The target is single-stranded DNA-binding protein from Bacteroidales.

Target sequence: MEQLNRIELRGNVGSVRLQAVGDKQVAKLTVATNYIYKGKDGEAVIETTWHNVTAWEGKNIANLSKVEKGDKVHILGRLRNQKFIGNDGVERTAYDVLASKLEILDEDEYLQYES

Starting nanobody, numbered sequentially along its chain: QVQLQESGGGLVQPGSSLRLSCAASGFDLDDYYLHWVRQAPGKGPEWVSIIIVIWRIKNYATSVKGRFSISRDNPSKTLYLQMNSLRPEDSAVYYCARKPMGGRTRITTPEGIDYRGQGTQVTVSS

Here is the predicted structure of the unmutated complex.
Amino acid sequence: MEQLNRIELRGNVGSVRLQAVGDKQVAKLTVATNYIYKGKDGEAVIETTWHNVTAWEGKNIANLSKVEKGDKVHILGRLRNQKFIGNDGVERTAYDVLASKLEILDEDEYLQYES
Amino acid sequence: QVQLQESGGGLVQPGSSLRLSCAASGFDLDDYYLHWVRQAPGKGPEWVSIIIVIWRIKNYATSVKGRFSISRDNPSKTLYLQMNSLRPEDSAVYYCARKPMGGRTRITTPEGIDYRGQGTQVTVSS
């Protein structure tokens, strides 16, 4: 059976760190996706999930130097993890999405939600 | 030092428009949910509107939807509330306010406000 590891995100860039590694660029992004729901008391609640994304320059990747905070992006990639031991001796896991596709989307209008 | 300073209130007739302003300083506006909240005499605070620029979200209380419009001018760090078709029941002290951004935030209540301005009075009377 063929294995599958596929992540698709559409969200907004929170931060961008661009680095040169050899003759290529790599970007470390944070991307927010928001889930809005009605809470127990009828109020609107935003649940924001922050995703760590790594994107190497290459095919299907937008010009990384043009990615800015606030941009709406569409990302395809795979989920990765790495275990490490923190300074306190506790094992932790870091997760990121390694992008195979990154597209900057046009958006200039605010969204409105029913409350 | 954090400051939020409202202005633009006044006494107007029903059906009139007003634009409230809120000058913000002392913090990064992109780290907070910015709100308008109002309080009429003898009543608890009522959430009116929210803007979240980084997520491109705006929302309004049902009682003002279609009549009020929230916006922000990023260079001047100024939050606005355009109030059209004003009614006597809109009479209140209007506050701009902030809530810290978090992973899960109630955005249509006055709960969780950590700073608000001194307010500007809006009175709608014939």
């Amino acid at each position: 059976m063929e294995q599958l590891n596929r992540i698709e995100l559409r969200g907004n860039v929170g931060s961008v760190r661009l680095q040169a590694v050899g003759d290529k660029q790599v970007a470390k992004l944070t991307v927010a996706t928001n889930y809005i729901y009605k809470g127990k008391d009828g109020e609107a609640v935003i649940e924001t999930t922050w995703h760590n994304v790594t994107a190497w320059e290459g095919k299907n990747i937008a010009n990384l130097s043009k990615v800015e905070k606030g941009d709406k992006v569409h990302i395809l990639g795979r989920l990765r993890n790495q275990k490490f031991i923190g300074n306190d001796g506790v094992e932790r896991t870091a997760y990121d999405v390694l992008a195979s596709k990154l597209e900057i989307l046009d958006e200039d209008e605010y969204l409105q939600y029913e409350s | 030092q954090v400051q939020l300073q409202e202005s633009g209130g006044g006494l107007v007739q029903p059906g009139s428009s007003l634009r409230l302003s809120c000058a913000a300083s002392g913090f990064d506006l992109d780290d907070y949910y910015l709100h308008w909240v109002r309080q009429a005499p003898g009543k608890g605070p009522e959430w009116v509107s929210i803007i979240i620029v980084i997520w491109r979200i705006k929302n309004y209380a049902t009682s003002v939807k279609g009549r009020f419009s929230i916006s922000r001018d990023n260079p001047s760090k100024t939050l606005y509330l355009q109030m059209n078709s004003l009614r006597p029941e809109d009479s209140a002290v209007y506050y701009c306010a902030r809530k810290p951004m978090g992973g899960r935030t109630r955005i249509t209540t006055p709960e969780g406000i950590d700073y608000r301005g001194q307010g500007t009075q809006v009175t709608v009377s014939s």

All structures here are computed models, and every binding outcome is a prediction drawn from them rather than a measurement.

## Mutant 1: I54R and W55R

Problem: What happens when I54R and W55R put two arginines into the binder's CDR2?

Solution: The pair is predicted to be deleterious. I54 originally rests against target K69, and W55 against target N12, A32, N34 and W50, but the mutant cannot be placed reliably. Lost packing or repulsion from K69 could be responsible.

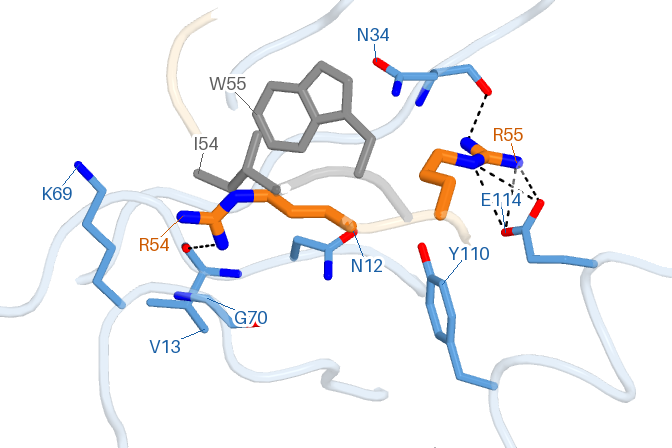
I54R and W55R near target N12, N34 and K69, with old side chains gray, new ones orange and target residues blue. Each close-up shows one of several predicted models, with close polar atoms joined by dashes; only those that persist from model to model count as bonds in the text.

## Mutant 2: I54L and I107A

Problem: How does I54L in CDR2 fare alongside I107A in CDR3?

Solution: The prediction is neutral, so the start remains the running best. L54 still meets target K69 and adds a hydrogen bond from its backbone to target N12. A107 retains isoleucine's backbone bond to target A44 and its contacts with A44 and I46.

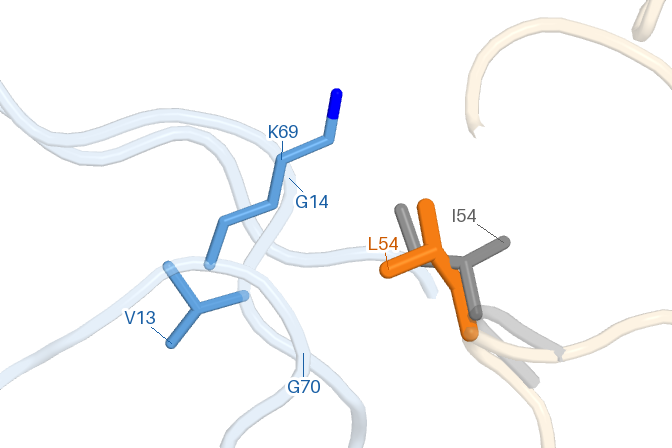
I54L beside target V13, G14, K69 and G70.

## Mutant 3: R104T and T108G

Problem: What comes of shortening two CDR3 side chains with R104T and T108G?

Solution: Together they are predicted to be deleterious, and the binding arrangement becomes uncertain. R104 had offered the target a salt bridge to E47, a hydrogen bond to Y37 and packing against V45, while T108 bonded to target A44's backbone. Either loss could matter.

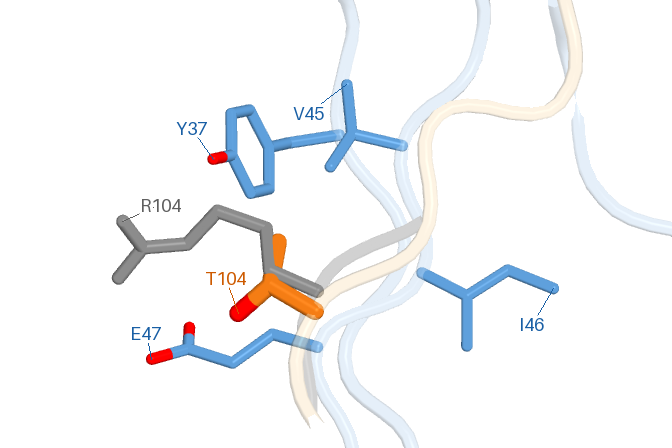
R104T with target Y37, V45, I46 and E47.

## Mutant 4: I54L

Problem: What does I54L do alone?

Solution: It is predicted to be beneficial and becomes the running best. Both isomers lie against target K69, so the contacts do not explain the gain. The comparison with mutant 2 suggests that I107A offsets this benefit, perhaps because alanine buries less surface.

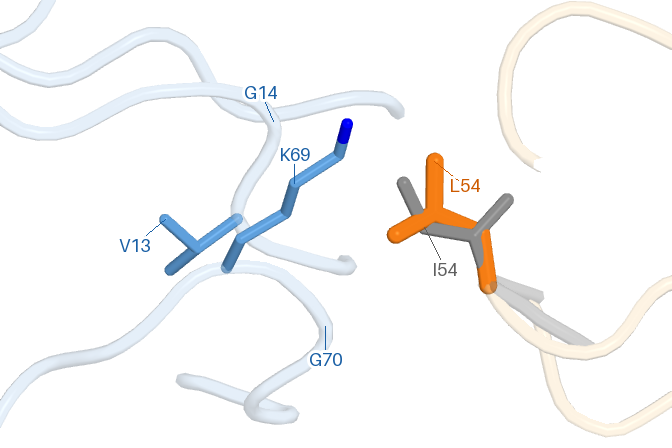
I54L alone, near target V13, K69 and G70.

## Mutant 5: T108E

Problem: How does the interface respond to T108E in CDR3?

Solution: This substitution is predicted to be beneficial and is carried forward. E108 gives up threonine's hydrogen bond to the target's A44 backbone but stays against that residue, and now packs and hydrogen-bonds with target Y113. Reaching the tyrosine plausibly outweighs both that loss and binder T109's lost contact with target E43.

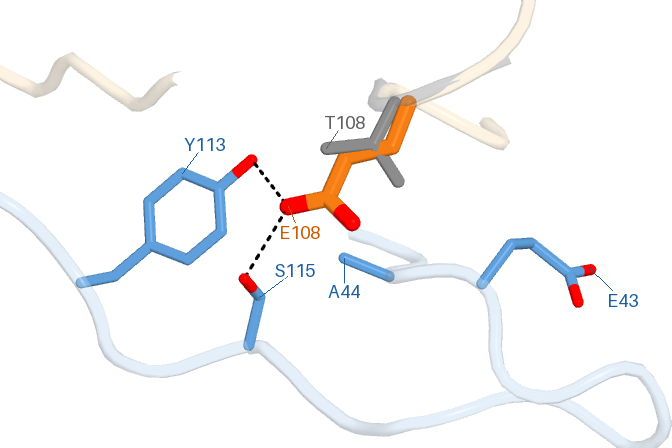
T108E among target E43, A44, Y113 and S115.

## Mutant 6: D31E

Problem: Does lengthening a CDR1 acid through D31E matter?

Solution: The change is predicted to be neutral and is not kept. D31 forms a salt bridge with target K69, whereas E31 finds no consistent partner, suggesting that this bridge contributes little.

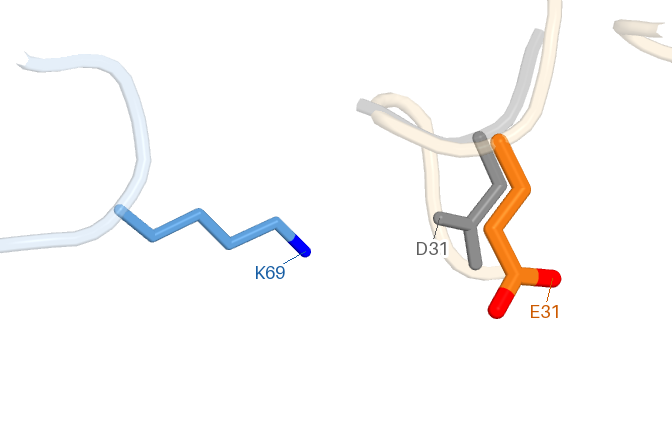
D31E and target K69.

## Mutant 7: N59G

Problem: What follows when N59G removes a CDR2 side chain?

Solution: The predicted effect is neutral, and N59 stays. Asparagine lies against target Y113 and hydrogen-bonds to its backbone and to target S115; glycine only grazes Y113. A new bond from binder E108 to target A44's backbone may compensate.

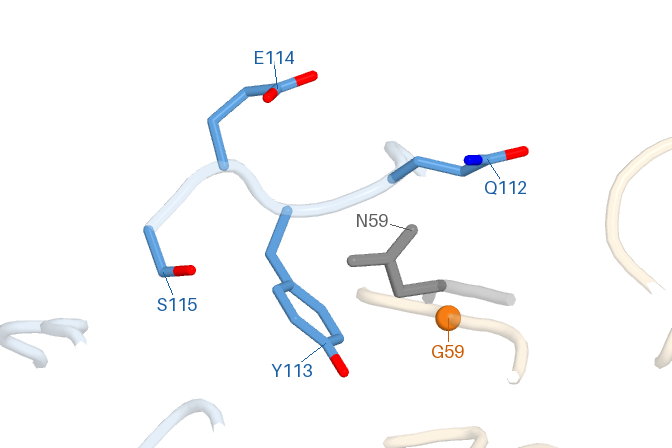
N59G alongside target Q112 through S115.

## Mutant 8: I107L

Problem: Does moving a side-chain branch with I107L make a difference?

Solution: It is predicted to be neutral, leaving I107 in place. Both residues bond backbone to backbone with target A44 and nestle against target A44, I46 and Y113. Either hydrophobic shape appears to fit.

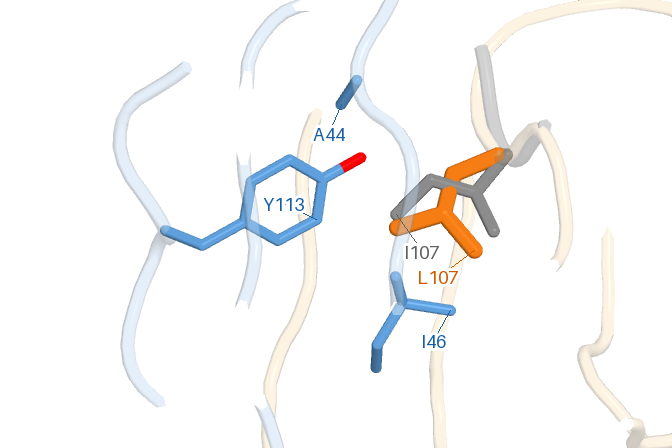
I107L with target A44, I46 and Y113.

## Mutant 9: I57V

Problem: What is the effect of trimming CDR2 with I57V?

Solution: Neutral is the prediction, and I57 is retained. Valine preserves the contact with target Y113. Nearby shifts may balance out: binder L54 picks up target N12 and W50, for example, while binder W55 lets go of target N12 and A32.

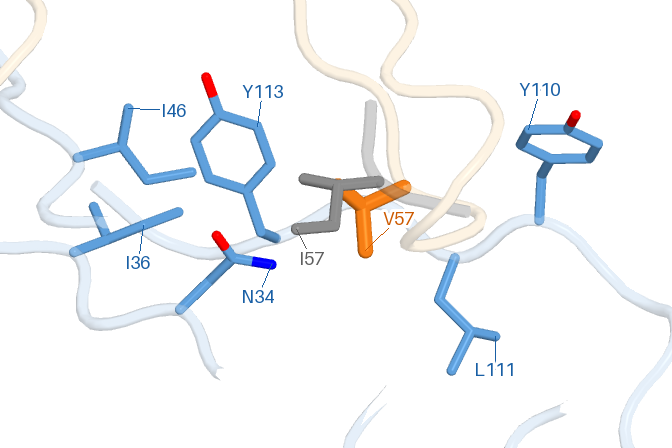
I57V near target I46, L111 and Y113.

## Mutant 10: N59Y

Problem: How does an aromatic ring, introduced by N59Y, compare with asparagine?

Solution: It is predicted to be strongly deleterious. No dependable model shows what replaces asparagine's bonds to target Y113 and S115. Since glycine is tolerated, crowding is a likelier cause than lost hydrogen bonds.

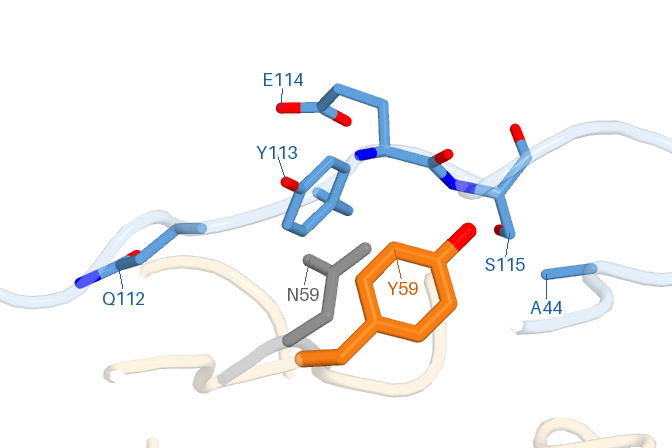
N59Y near target A44, Y113 and S115.

## Mutant 11: E108L

Problem: What if E108L makes this CDR3 position hydrophobic?

Solution: A strongly deleterious effect is predicted, with no trustworthy placement of the binder. Glutamate touches target A44 and Y113 and hydrogen-bonds to the latter. Leucine's side chain cannot make that bond, which may account for part of the penalty.

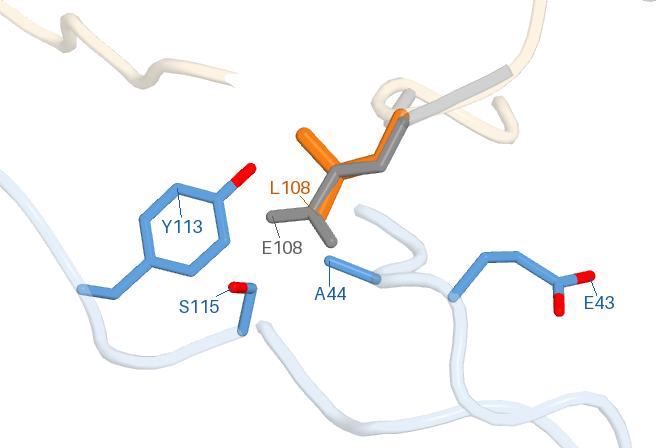
E108L beside target E43, A44 and Y113.

## Mutant 12: L54D

Problem: L54D places an acid near target K69, but with what result?

Solution: The mutant is predicted to be strongly deleterious, and its binding geometry is unresolved. Leucine probably uses the hydrocarbon stretch of the lysine, a surface poorly suited to a short, charged aspartate. A nearby opposite charge does not guarantee a salt bridge.

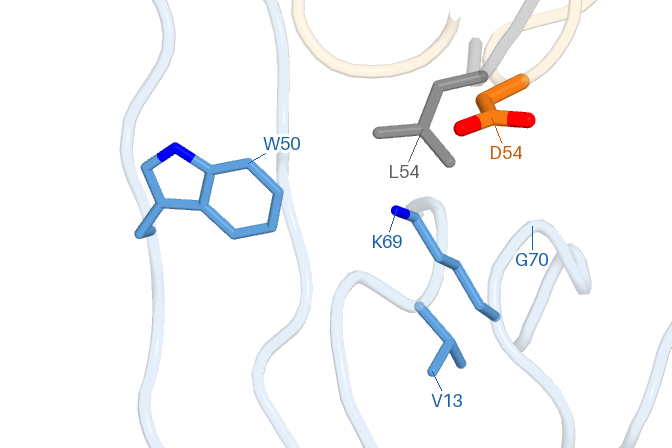
L54D overlaid on the earlier design's pose, with target V13, W50, K69 and G70.

## Mutant 13: N59D

Problem: What does exchanging an amide for an acid through N59D do?

Solution: It is predicted to be strongly deleterious. D59 still touches and hydrogen-bonds to target Y113, but lacks asparagine's bonds to that residue's backbone and to target S115. Glycine lacks them too, so the likelier problem is negative charge beside the target's acidic tail.

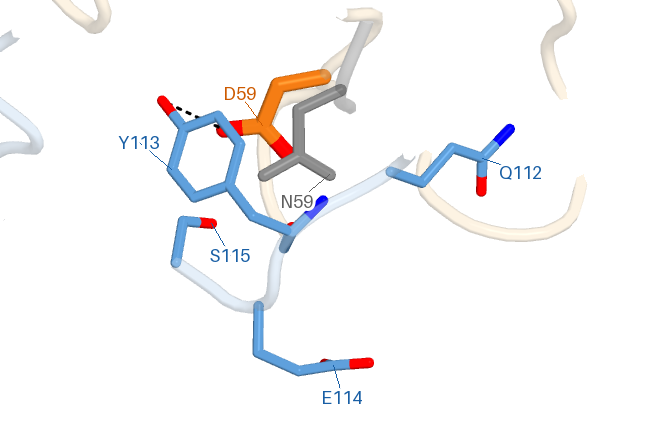
N59D with target Q112, Y113, E114 and S115.

## Mutant 14: I57R and E108D

Problem: How do I57R and E108D perform together?

Solution: The combination is predicted to be deleterious. R57 keeps isoleucine's contact with target Y113 and adds L111. D108 loses Y113, instead engaging target E43 and A44 and bonding to A44's backbone. Aspartate may be too short, though the arginine could also be responsible.

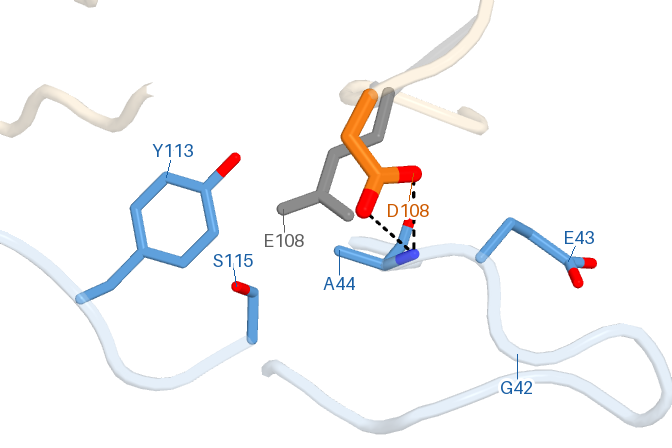
E108D near target E43, A44 and Y113.

## Mutant 15: K58I

Problem: What happens when K58I replaces a CDR2 charge with a branched hydrocarbon?

Solution: Predicted to be beneficial, it joins the running best. I58 keeps lysine's packing against target Y110 and backbone pairing with L111, then adds contact with target Q112 and a backbone bond to Y113. Isoleucine favors extended strands, which may help CDR2 align with this tail. Elsewhere, binder R106 gains a salt bridge to target D41.

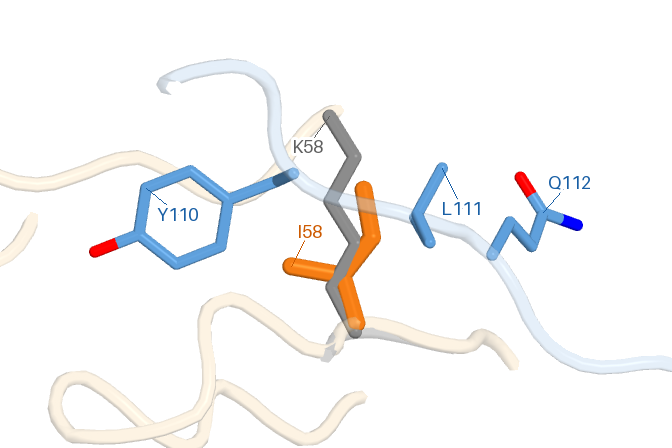
K58I alongside target Y110, L111 and Q112.

## Mutant 16: D30Q and W55F

Problem: Where do D30Q in CDR1 and W55F in CDR2 take the design?

Solution: They are predicted to be beneficial, and both are carried forward. Q30 touches target K69 as aspartate did, while F55 keeps tryptophan's target partners N12, A32, N34, I46 and T48. Binder L54 gains a backbone hydrogen bond to N12, hinting at better loop seating, but neither substitution can be credited alone.

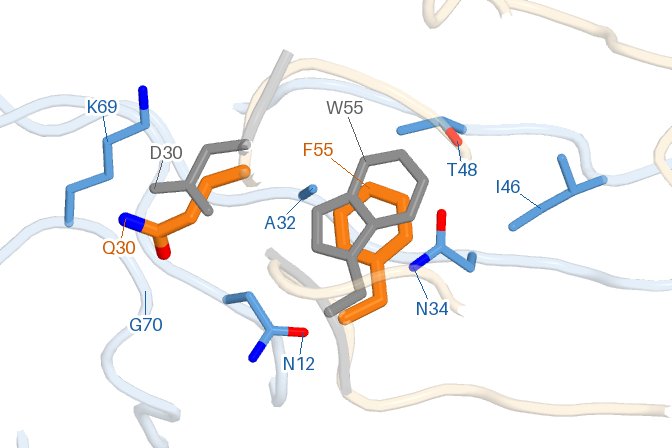
D30Q and W55F with target N12, A32, N34, I46, T48 and K69.

## Mutant 17: I52V and R56G

Problem: What results from reducing CDR2's bulk with I52V and R56G?

Solution: The predicted outcome is deleterious. Position 52 only brushes the target before and after. G56 preserves backbone pairing with target L111 but loses arginine's bond to target G70's backbone and its packing against target D108 and Y110. Those losses and glycine's flexibility are plausible causes, although I52V may contribute.

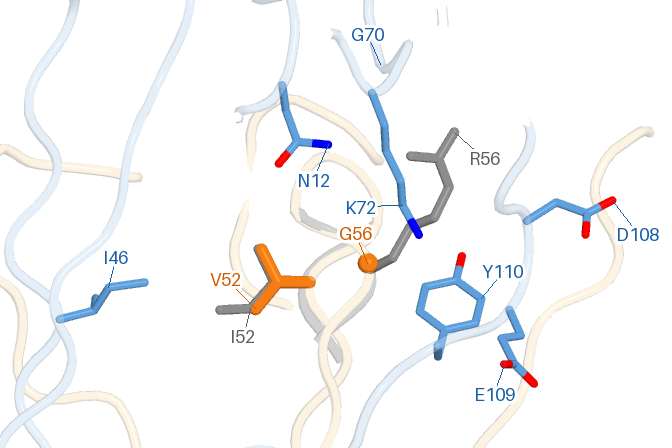
I52V and R56G near target I46, G70, D108 and Y110.

## Mutant 18: I50D and E108N

Problem: How does pairing I50D in CDR2 with E108N turn out?

Solution: This mutant is predicted to be deleterious. D50 packs and hydrogen-bonds with target Y113, which isoleucine scarcely reached. N108 loses Y113, keeps the bond E108 now makes to target A44's backbone, and adds target E43. Burying an acid or losing glutamate's reach could each be costly.

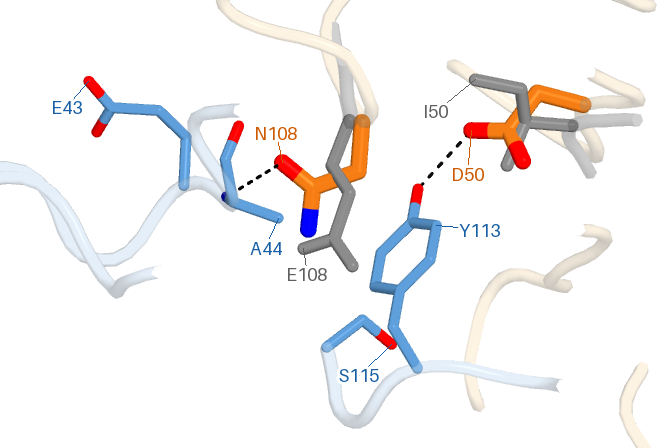
I50D and E108N with target E43, A44, Y113 and S115.

## The overall best

Mutant 16 is the overall best, carrying D30Q, I54L, W55F, K58I and T108E. Together these are predicted to be strongly beneficial relative to the start, and the interface is modeled with confidence.

Final sequence: QVQLQESGGGLVQPGSSLRLSCAASGFDLQDYYLHWVRQAPGKGPEWVSIIIVLFRIINYATSVKGRFSISRDNPSKTLYLQMNSLRPEDSAVYYCARKPMGGRTRIETPEGIDYRGQGTQVTVSS

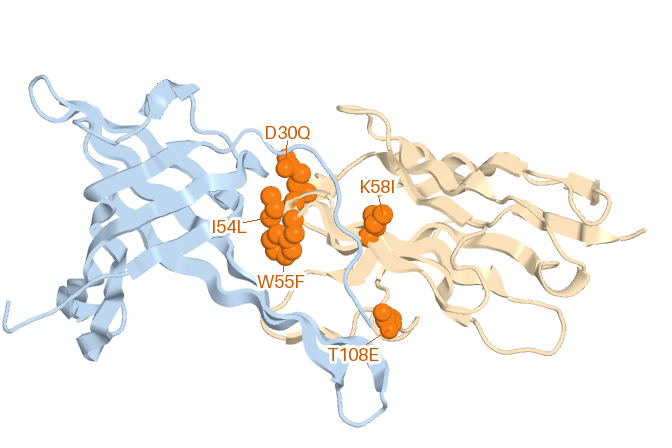
The final complex, with the target pale blue, the binder pale orange and side chains that differ from the start as orange spheres.

## What this target wants

The predictions favor a binder that pairs its backbone with two target segments: CDR2 positions 56 and 58 with target L111 and Y113, and CDR3 positions 103, 105 and 107 with target T48, I46 and A44.

Around that frame, they favor leucine at 54 against target K69, an aromatic ring at 55 and isoleucine at 58. Target Y113 is best served by aliphatic residues at binder positions 57 and 107 and a glutamate at 108 long enough to hydrogen-bond with it. The best model also retains binder R56 against the target's tail, and binder R104 and R106 opposite target acids E47, D41 and E43.

The predictions argue most strongly against aspartate at binder position 54, aspartate or tyrosine at 59, and leucine at 108. Paired substitutions also caution against arginines at 54 and 55, and against shortening the side chains at 56, 104 or 108.